Designing a nanobody against a LexA family protein from Vagococcus

This target offers a largely helical surface on which oily side chains lie close to charged ones. A binder must cover the first kind without stranding the second away from water or a polar partner. All structures and binding outcomes here are predictions, with no affinity measurements behind them.

Target sequence: MNKANSEPTDKMVNVLEVISNFIDDEGYPPSIRDLCDLCFLKSTSAVHQYLDRLESRELIIRIPKVSRGLTITEKGKDILKQKNLASAENTN

Starting nanobody: EVKLVESGGGLVQPGGSLRLSCAASGSTLRLPITGWYRQTPGKQRDLVADITILGTTNYGDSVKGRFTISRDNTKNTVYLQMNSLKPEDTAVYYCYGKRSRDSEYWGQGTQVTVSS

Predicted starting complex, target first:
């Protein structure tokens, strides 16, 4: 069974949002350390666990052994789009 | 352009309570880190509390157990519930947000005065 069909947790979607916002602001993907700092995660292994789960659900793609080597997929962008629409009270 | 708007400050008696709100607006609705700093005249801004998008919180030593920071899941709003207020809590409270390594945002501040 492929876990790509399971719904991501709220925390996974929140991490994906941090990645997206970072790319938008900086013009390049966050490093493992950037995610530790922005999410108050105590270890790089915690970050890797989130990235593994996001990748297994096809929300990101990673380039092995490349610093900042991640990309948000179209599926990941769609998840964020739905979340942003659901959380917005005013779109003026 | 991210804009932070504070509300909820005011005058309260010792032992009283206030709830501060910080609403974020702009192209980004949710910040990885949002929180509150406070400043008295002649002093540096001190961390009061912050909360991450994952729900992890951090508190200054002087407010632990009395203040609670929380996030509204349906809005891009962060709250600071301040209980058991003391005269030494009197300060300007600033909403603070961090979106990335190089992107930081500050509100204009709201006055909290604790006086009998």
């Amino acid at each position: 069974m492929n876990k790509a069909n399971s719904e991501p947790t709220d925390k996974m979607v929140n991490v994906l949002e941090v990645i997206s916002n970072f790319i938008d602001d900086e013009g390049y993907p966050p490093s493992i350390r950037d995610l530790c700092d922005l999410c108050f995660l105590k270890s790089t292994s915690a970050v890797h666990q989130y990235l593994d789960r996001l990748e297994s659900r096809e929300l990101i793609i990673r380039i092995p052994k490349v610093s900042r080597g991640l990309t948000i997929t179209e599926k990941g962008k769609d998840i964020l789009k739905q979340k942003n629409l659901a959380s917005a009270e005013n779109t003026n | 352009e991210v804009k932070l708007v504070e509300s909820g400050g005011g005058l309260v008696q010792p032992g009283g309570s206030l709830r501060l709100s910080c609403a974020a607006s702009g192209s980004t609705l949710r910040l990885p880190i949002t929180g509150w700093y406070r400043q008295t005249p002649g002093k540096q801004r001190d961390l009061v509390a912050d909360i991450t998008i994952l729900g992890t919180t951090n508190y200054g030593d002087s407010v632990k157990g009395r203040f609670t920071i929380s996030r509204d899941n349906t809005k891009n709003t962060v709250y600071l519930q301040m209980n058991s207020l003391k005269p030494e809590d009197t300060a300007v409270y600033y909403c603070y947000g961090k979106r990335s390594r190089d992107s930081e945002y500050w509100g204009q501040g709201t006055q909290v005065t604790v006086s009998s």

Residues are numbered sequentially along each chain, not by an antibody scheme. Substitutions are always in the binder, and each mutant is made from, and compared with, the working design, the best so far.

1. P32A replaces a CDR1 proline whose contacts are unknown, since the starting nanobody has no reliably modelled position on the target. Would it hurt the binder's grip? No, predicted binding holds steady. The position remains uncertain, and the start stays the working design.

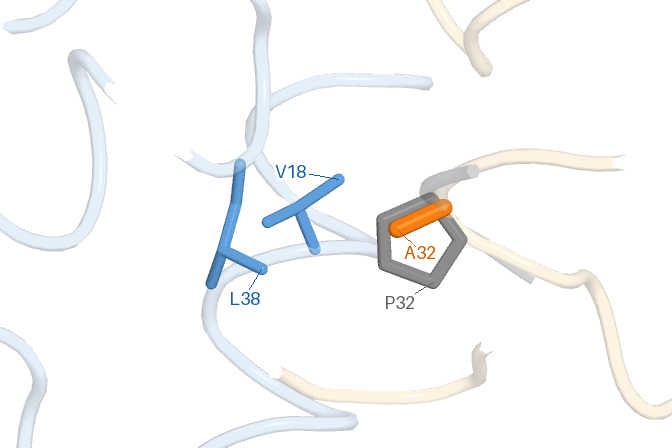
P32A near target V18 and L38, with the old side chain gray, the new one orange and target residues blue. The close-ups each come from a single predicted structure, whose polar contacts are dashed; some don't hold up in repeat predictions, and the text doesn't count them.

2. T28I+P32L+D102E changes CDR1 and CDR3, again at residues with no known partners. Is it expected to enhance or reduce affinity? Neither, and it is set aside. L32 lies against target V18, L38 and F40, while I28 and E102 find no lasting partner. Reaching this oily patch is apparently not enough.

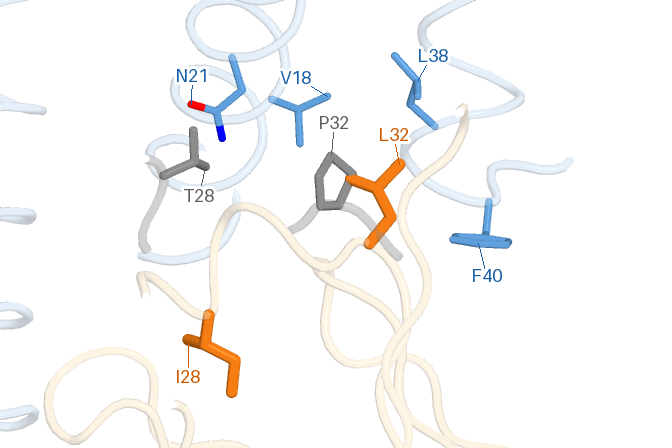
P32L and T28I near target V18, N21, L38 and F40.

3. L29R+R30K+R99D rearranges charge in the same loops of the unplaced binder. Does it attach better than before? No, it is predicted to attach less well and is dropped. With neither version reliably placed, contacts cannot explain why.

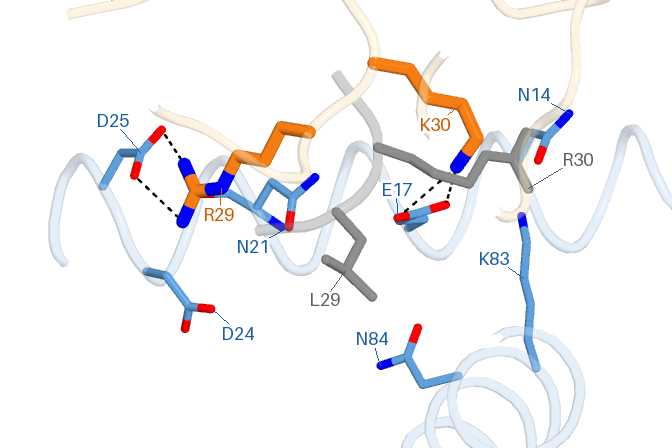
R30K and L29R near target N14, E17, N21, D24 and D25.

4. T52S removes a methyl group from a CDR2 residue whose contacts are likewise unknown. Would this loosen the grip? No, predicted binding improves greatly, and this becomes the working design. The binder now has a defined position, with S52 resting against target C39 and F40 and hydrogen bonding to the C39 backbone. Threonine's branch close to the main chain may have hindered this fit.

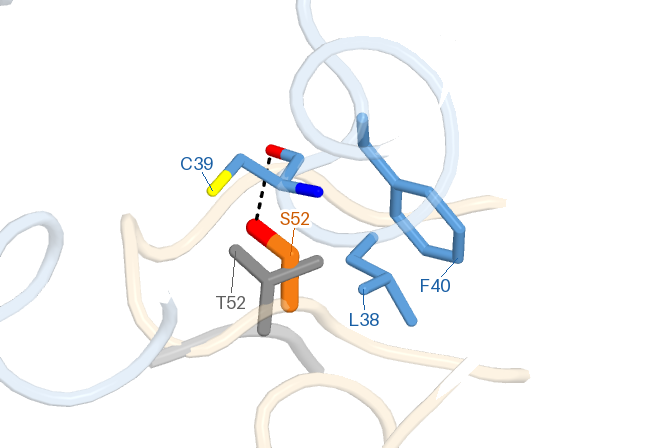
T52S beside target L38, C39 and F40.

5. D50V+L54M+R101Y alters three contacts. Binder D50 touches target F40, L54 nestles among target K11, V15, C39, L41 and Y50, and R101 bonds to target Y28 and D34. Is affinity expected to rise or fall? To fall sharply, so the mutant is dropped. The binder loses its defined position. Disturbing the leucine's fit or removing the salt bridge to D34 could be responsible, but no substitution is isolated.

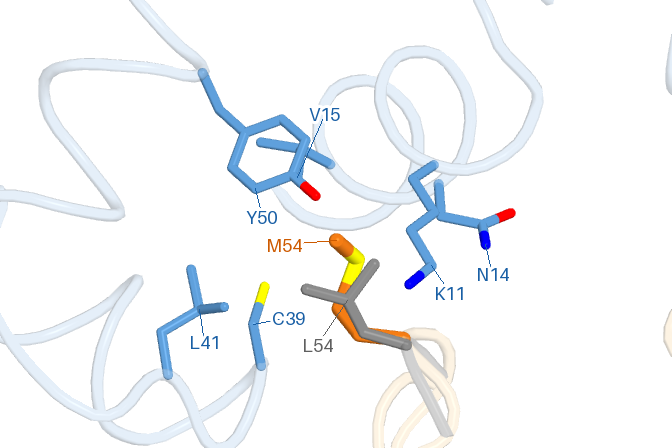
L54M among target K11, V15, C39, L41 and Y50.

6. P32K+R99K+S100T comes next. P32 touches target V18 and L38, R99 forms salt bridges with target D24 and D25, and S100 sits against target F22, D25 and E26, hydrogen bonding to the last. Is attachment better? No, it is predicted to be far worse, and the mutant is discarded. No dependable placement remains. Lysine on an oily patch is a plausible cause, though either CDR3 change may contribute.

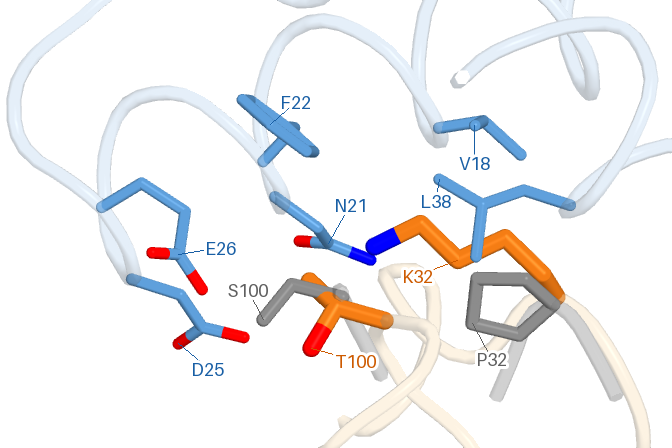
S100T and P32K near target V18, F22, D25, E26 and L38.

7. I53T+S100H+S103R changes I53, which touches target N14 and V18, along with S100 and S103, which hydrogen bond to target E26 and D25 respectively. Would the grip suffer? Yes, the predicted loss is large, and the working design stands. H100 keeps the E26 bond and R103 gains a salt bridge to D25, but T53 loses V18, and binder K98, R101 and D102 each lose a contact. The larger residues may displace CDR3, costing more than the new bridge provides.

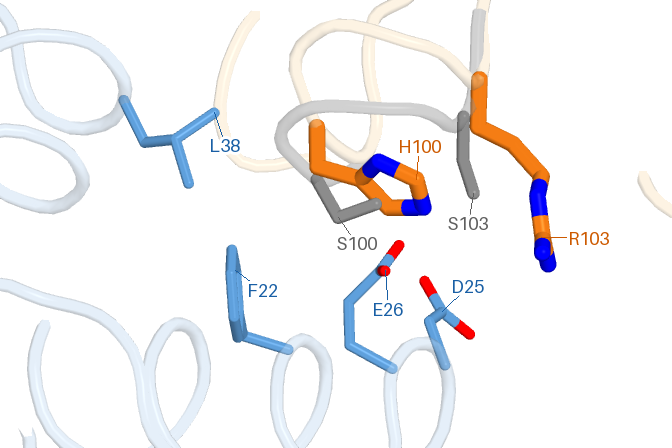
S100H and S103R near target F22, D25, E26 and L38.

8. R101L replaces an arginine that hydrogen bonds to target Y28 and pairs with target D34, while lying near the like-charged target R68. Should this enhance or reduce affinity? It is expected to reduce it, and is not kept. Leucine touches target F22 but makes neither polar bond. Those bonds seem to be worth more than relief from R68.

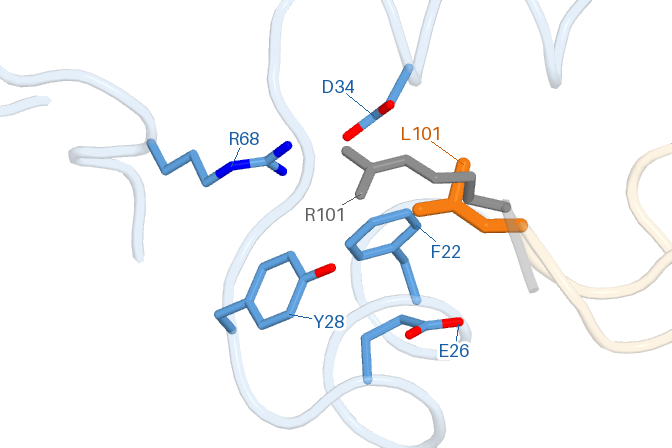
R101L near target F22, Y28, D34 and R68.

9. I33V+I51L+S100Y alters I33, on target L38 and F40; I51, which only grazes F40; and S100, bonded to target E26. Does the binder hold on better? No, it is predicted to hold far less well, and the mutant is dropped. V33 and L51 keep the old contacts, but Y100 loses E26, as does the backbone of binder D102. Tyrosine's bulk is the likeliest cause, though it is not tested alone.

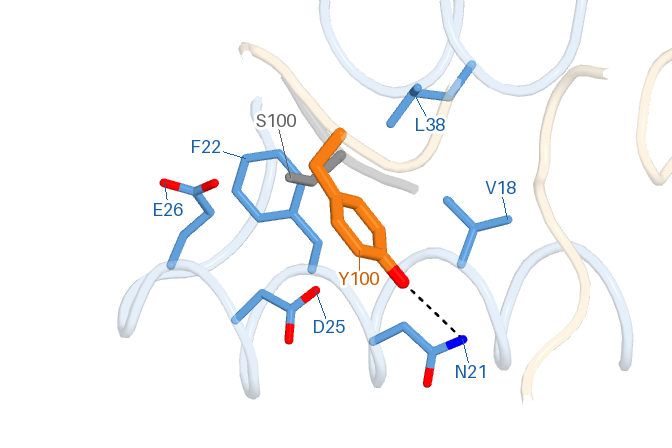
S100Y near target N21, F22, D25 and E26.

10. S52Y+L54D+T56V reworks CDR2, where S52 bonds to the target C39 backbone, L54 lies among target V15, L41 and their neighbors, and T56 touches target F40. Would this weaken the grip? Yes, severely in the prediction, so it is rejected. The binder can no longer be placed reliably. A carboxylate in leucine's largely oily surroundings would be costly, although the other changes could matter too.

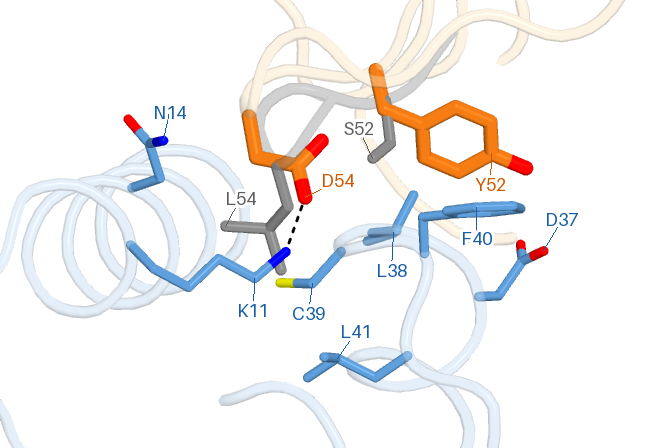
L54D and S52Y near target K11, L38, C39, F40 and L41.

11. T28N+S52Y+R101K changes T28, which just brushes target N21; S52, bonded to target C39; and R101, bonded to target Y28 and D34. Is higher or lower affinity expected? Neither, so the working design stays. N28 reaches target N84, and K101 preserves both of arginine's bonds. Y52 gives up the hydrogen bond but lies over target L38, C39 and F40. Position 52 can thus take a large ring, which points toward L54D or T56V in the previous mutant.

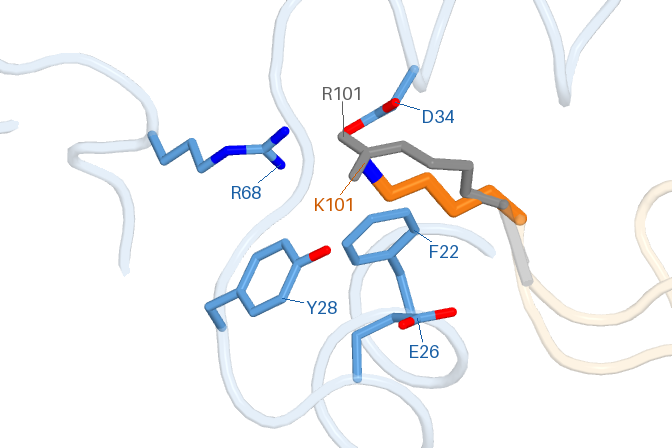
R101K near target F22, Y28, D34 and R68.

12. R30Y+S100N+S103Y replaces R30, which bonds to target N14 and E17 near the like-charged K83, and the serines bonded to target E26 and D25. Is attachment stronger? No, it is predicted to be weaker, and the mutant is left behind. Y30 lies along target E17, V18 and N21, N100 keeps only the E26 bond, and Y103 has no steady partner. A looser CDR3 may account for the loss.

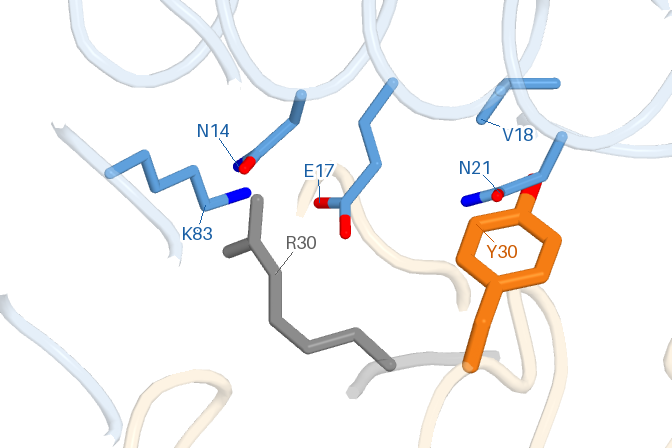
R30Y near target N14, E17, V18 and N21.

13. R30E reverses the charge of the residue that forms a salt bridge with target E17. Would that hurt the grip? No, binding should hold steady in the model, and the working design is unchanged. E30 pairs with target K83 instead, now facing like charge at E17, and its backbone bonds to target E17 and N21. Either charge apparently meets one attraction and one repulsion here.

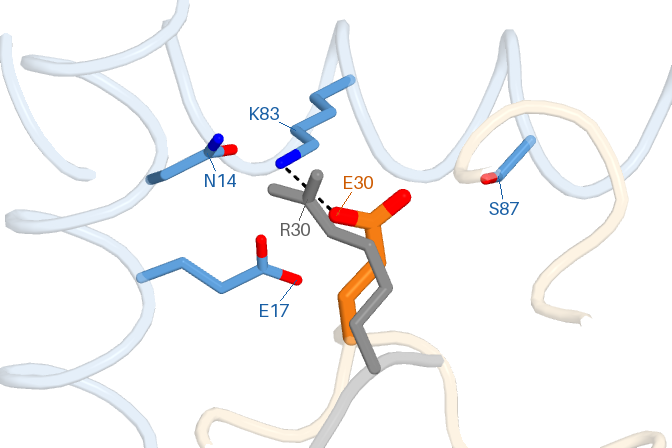
R30E near target N14, E17 and K83.

14. P32A returns, now with S52 present and the proline touching target V18 and L38. Is it expected to enhance or reduce affinity? To enhance it, and it joins the working design. Alanine keeps both contacts, and binder S100 gains a hydrogen bond to target D25. Removing the ring may let the loops settle, a benefit that perhaps needs an already well-placed binder.

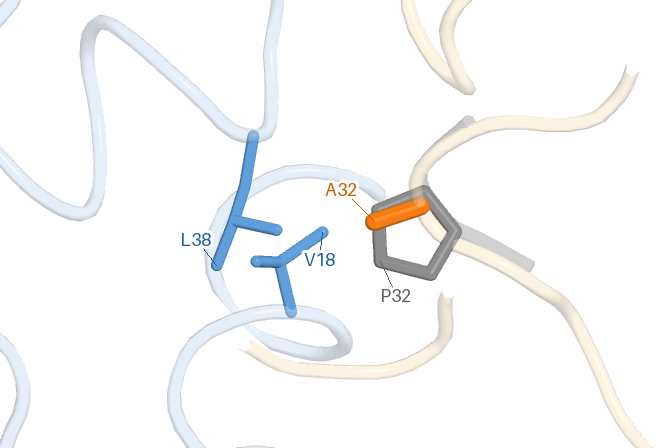
P32A beside target V18 and L38.

15. K98D shortens and reverses the charge of a CDR3 residue resting on target L38. Does the binder attach better? No, far less well by prediction, so lysine stays. D98 makes no lasting contact. Lysine's long hydrocarbon stem probably covers the leucine, and an added negative charge may also suit this acidic region poorly.

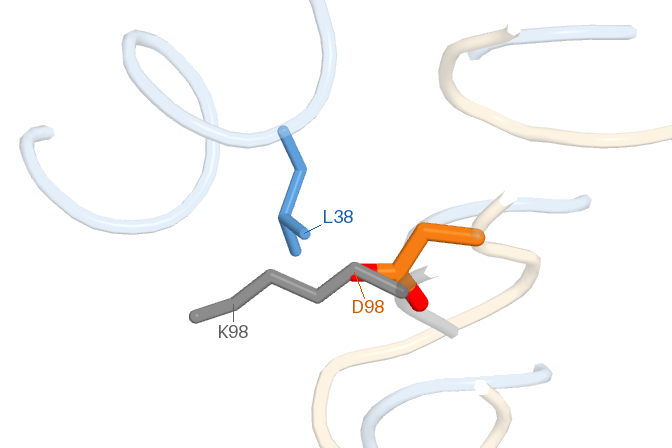
K98D near target L38.

16. S100R enlarges the serine that touches target F22 and hydrogen bonds to target D25 and E26. Would it harm the grip? Yes, predicted binding weakens greatly, and serine is retained. The binder loses its defined position despite offering a positive charge to two acids. Space seems to matter more than charge, consistent with the losses in every mutant that enlarges this residue.

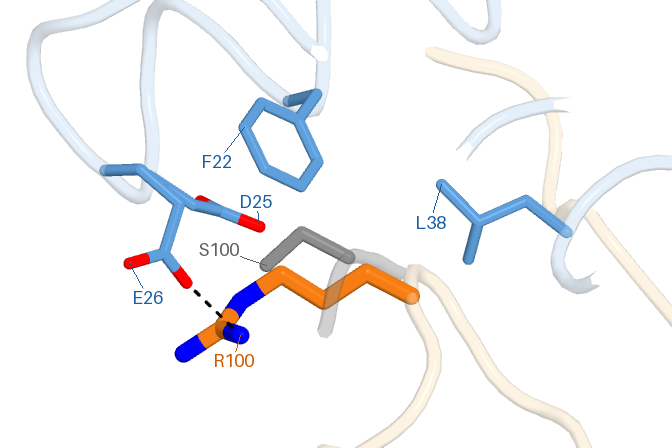
S100R near target F22, D25, E26 and L38.

17. R30N+N58K+D102T changes R30, between target E17 and K83; N58, at the fringe of target F40; and D102, whose backbone bonds to target E26 despite their like charges. Is affinity expected to rise or fall? To rise, making this the working design. N30 hydrogen bonds to E17, K58 leans on F40, and T102 adds a hydrogen bond to E26. Binder L29 and I53 also gain contact with E17. Removing two repulsions while retaining polar bonds may explain the gain, but the credit cannot be divided.

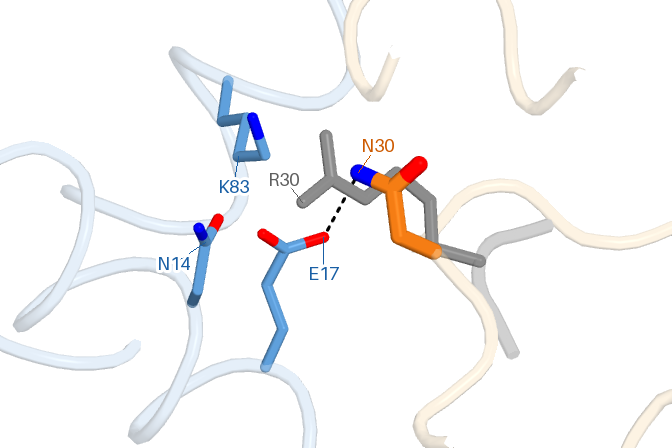
R30N near target N14, E17 and K83.

The best design overall carries R30N+P32A+T52S+N58K+D102T. It has a confidently modelled interface and is predicted to bind far better than the start.

Final sequence: EVKLVESGGGLVQPGGSLRLSCAASGSTLNLAITGWYRQTPGKQRDLVADISILGTTKYGDSVKGRFTISRDNTKNTVYLQMNSLKPEDTAVYYCYGKRSRTSEYWGQGTQVTVSS

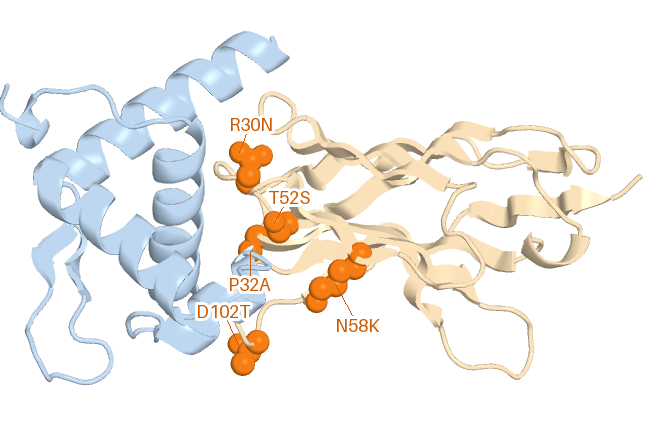
The final complex, with the target pale blue, the binder pale orange and side chains that differ from the start as orange spheres.

The predictions favor close cover of the target's oily patch around V18, L38 and F40, using alanine at binder position 32, isoleucines at 33 and 53, and the lysine stem at 98. Binder L54 fits among target V15, L41 and Y50. Serine at 52 is strongly preferred to threonine, though tyrosine is tolerated in one combination.

Along the target's acidic stretch, they favor a small serine at binder position 100, with R99 and S103 meeting target D25 and a positive side chain at 101 reaching target Y28 and D34. Neutral polar residues at 30 and 102 appear to suit target E17 and E26, though they are tested only together with K58. The changes to avoid are bulk at 100, aspartate at 98, leucine at 101 and, less certainly, charge at 32 or 54.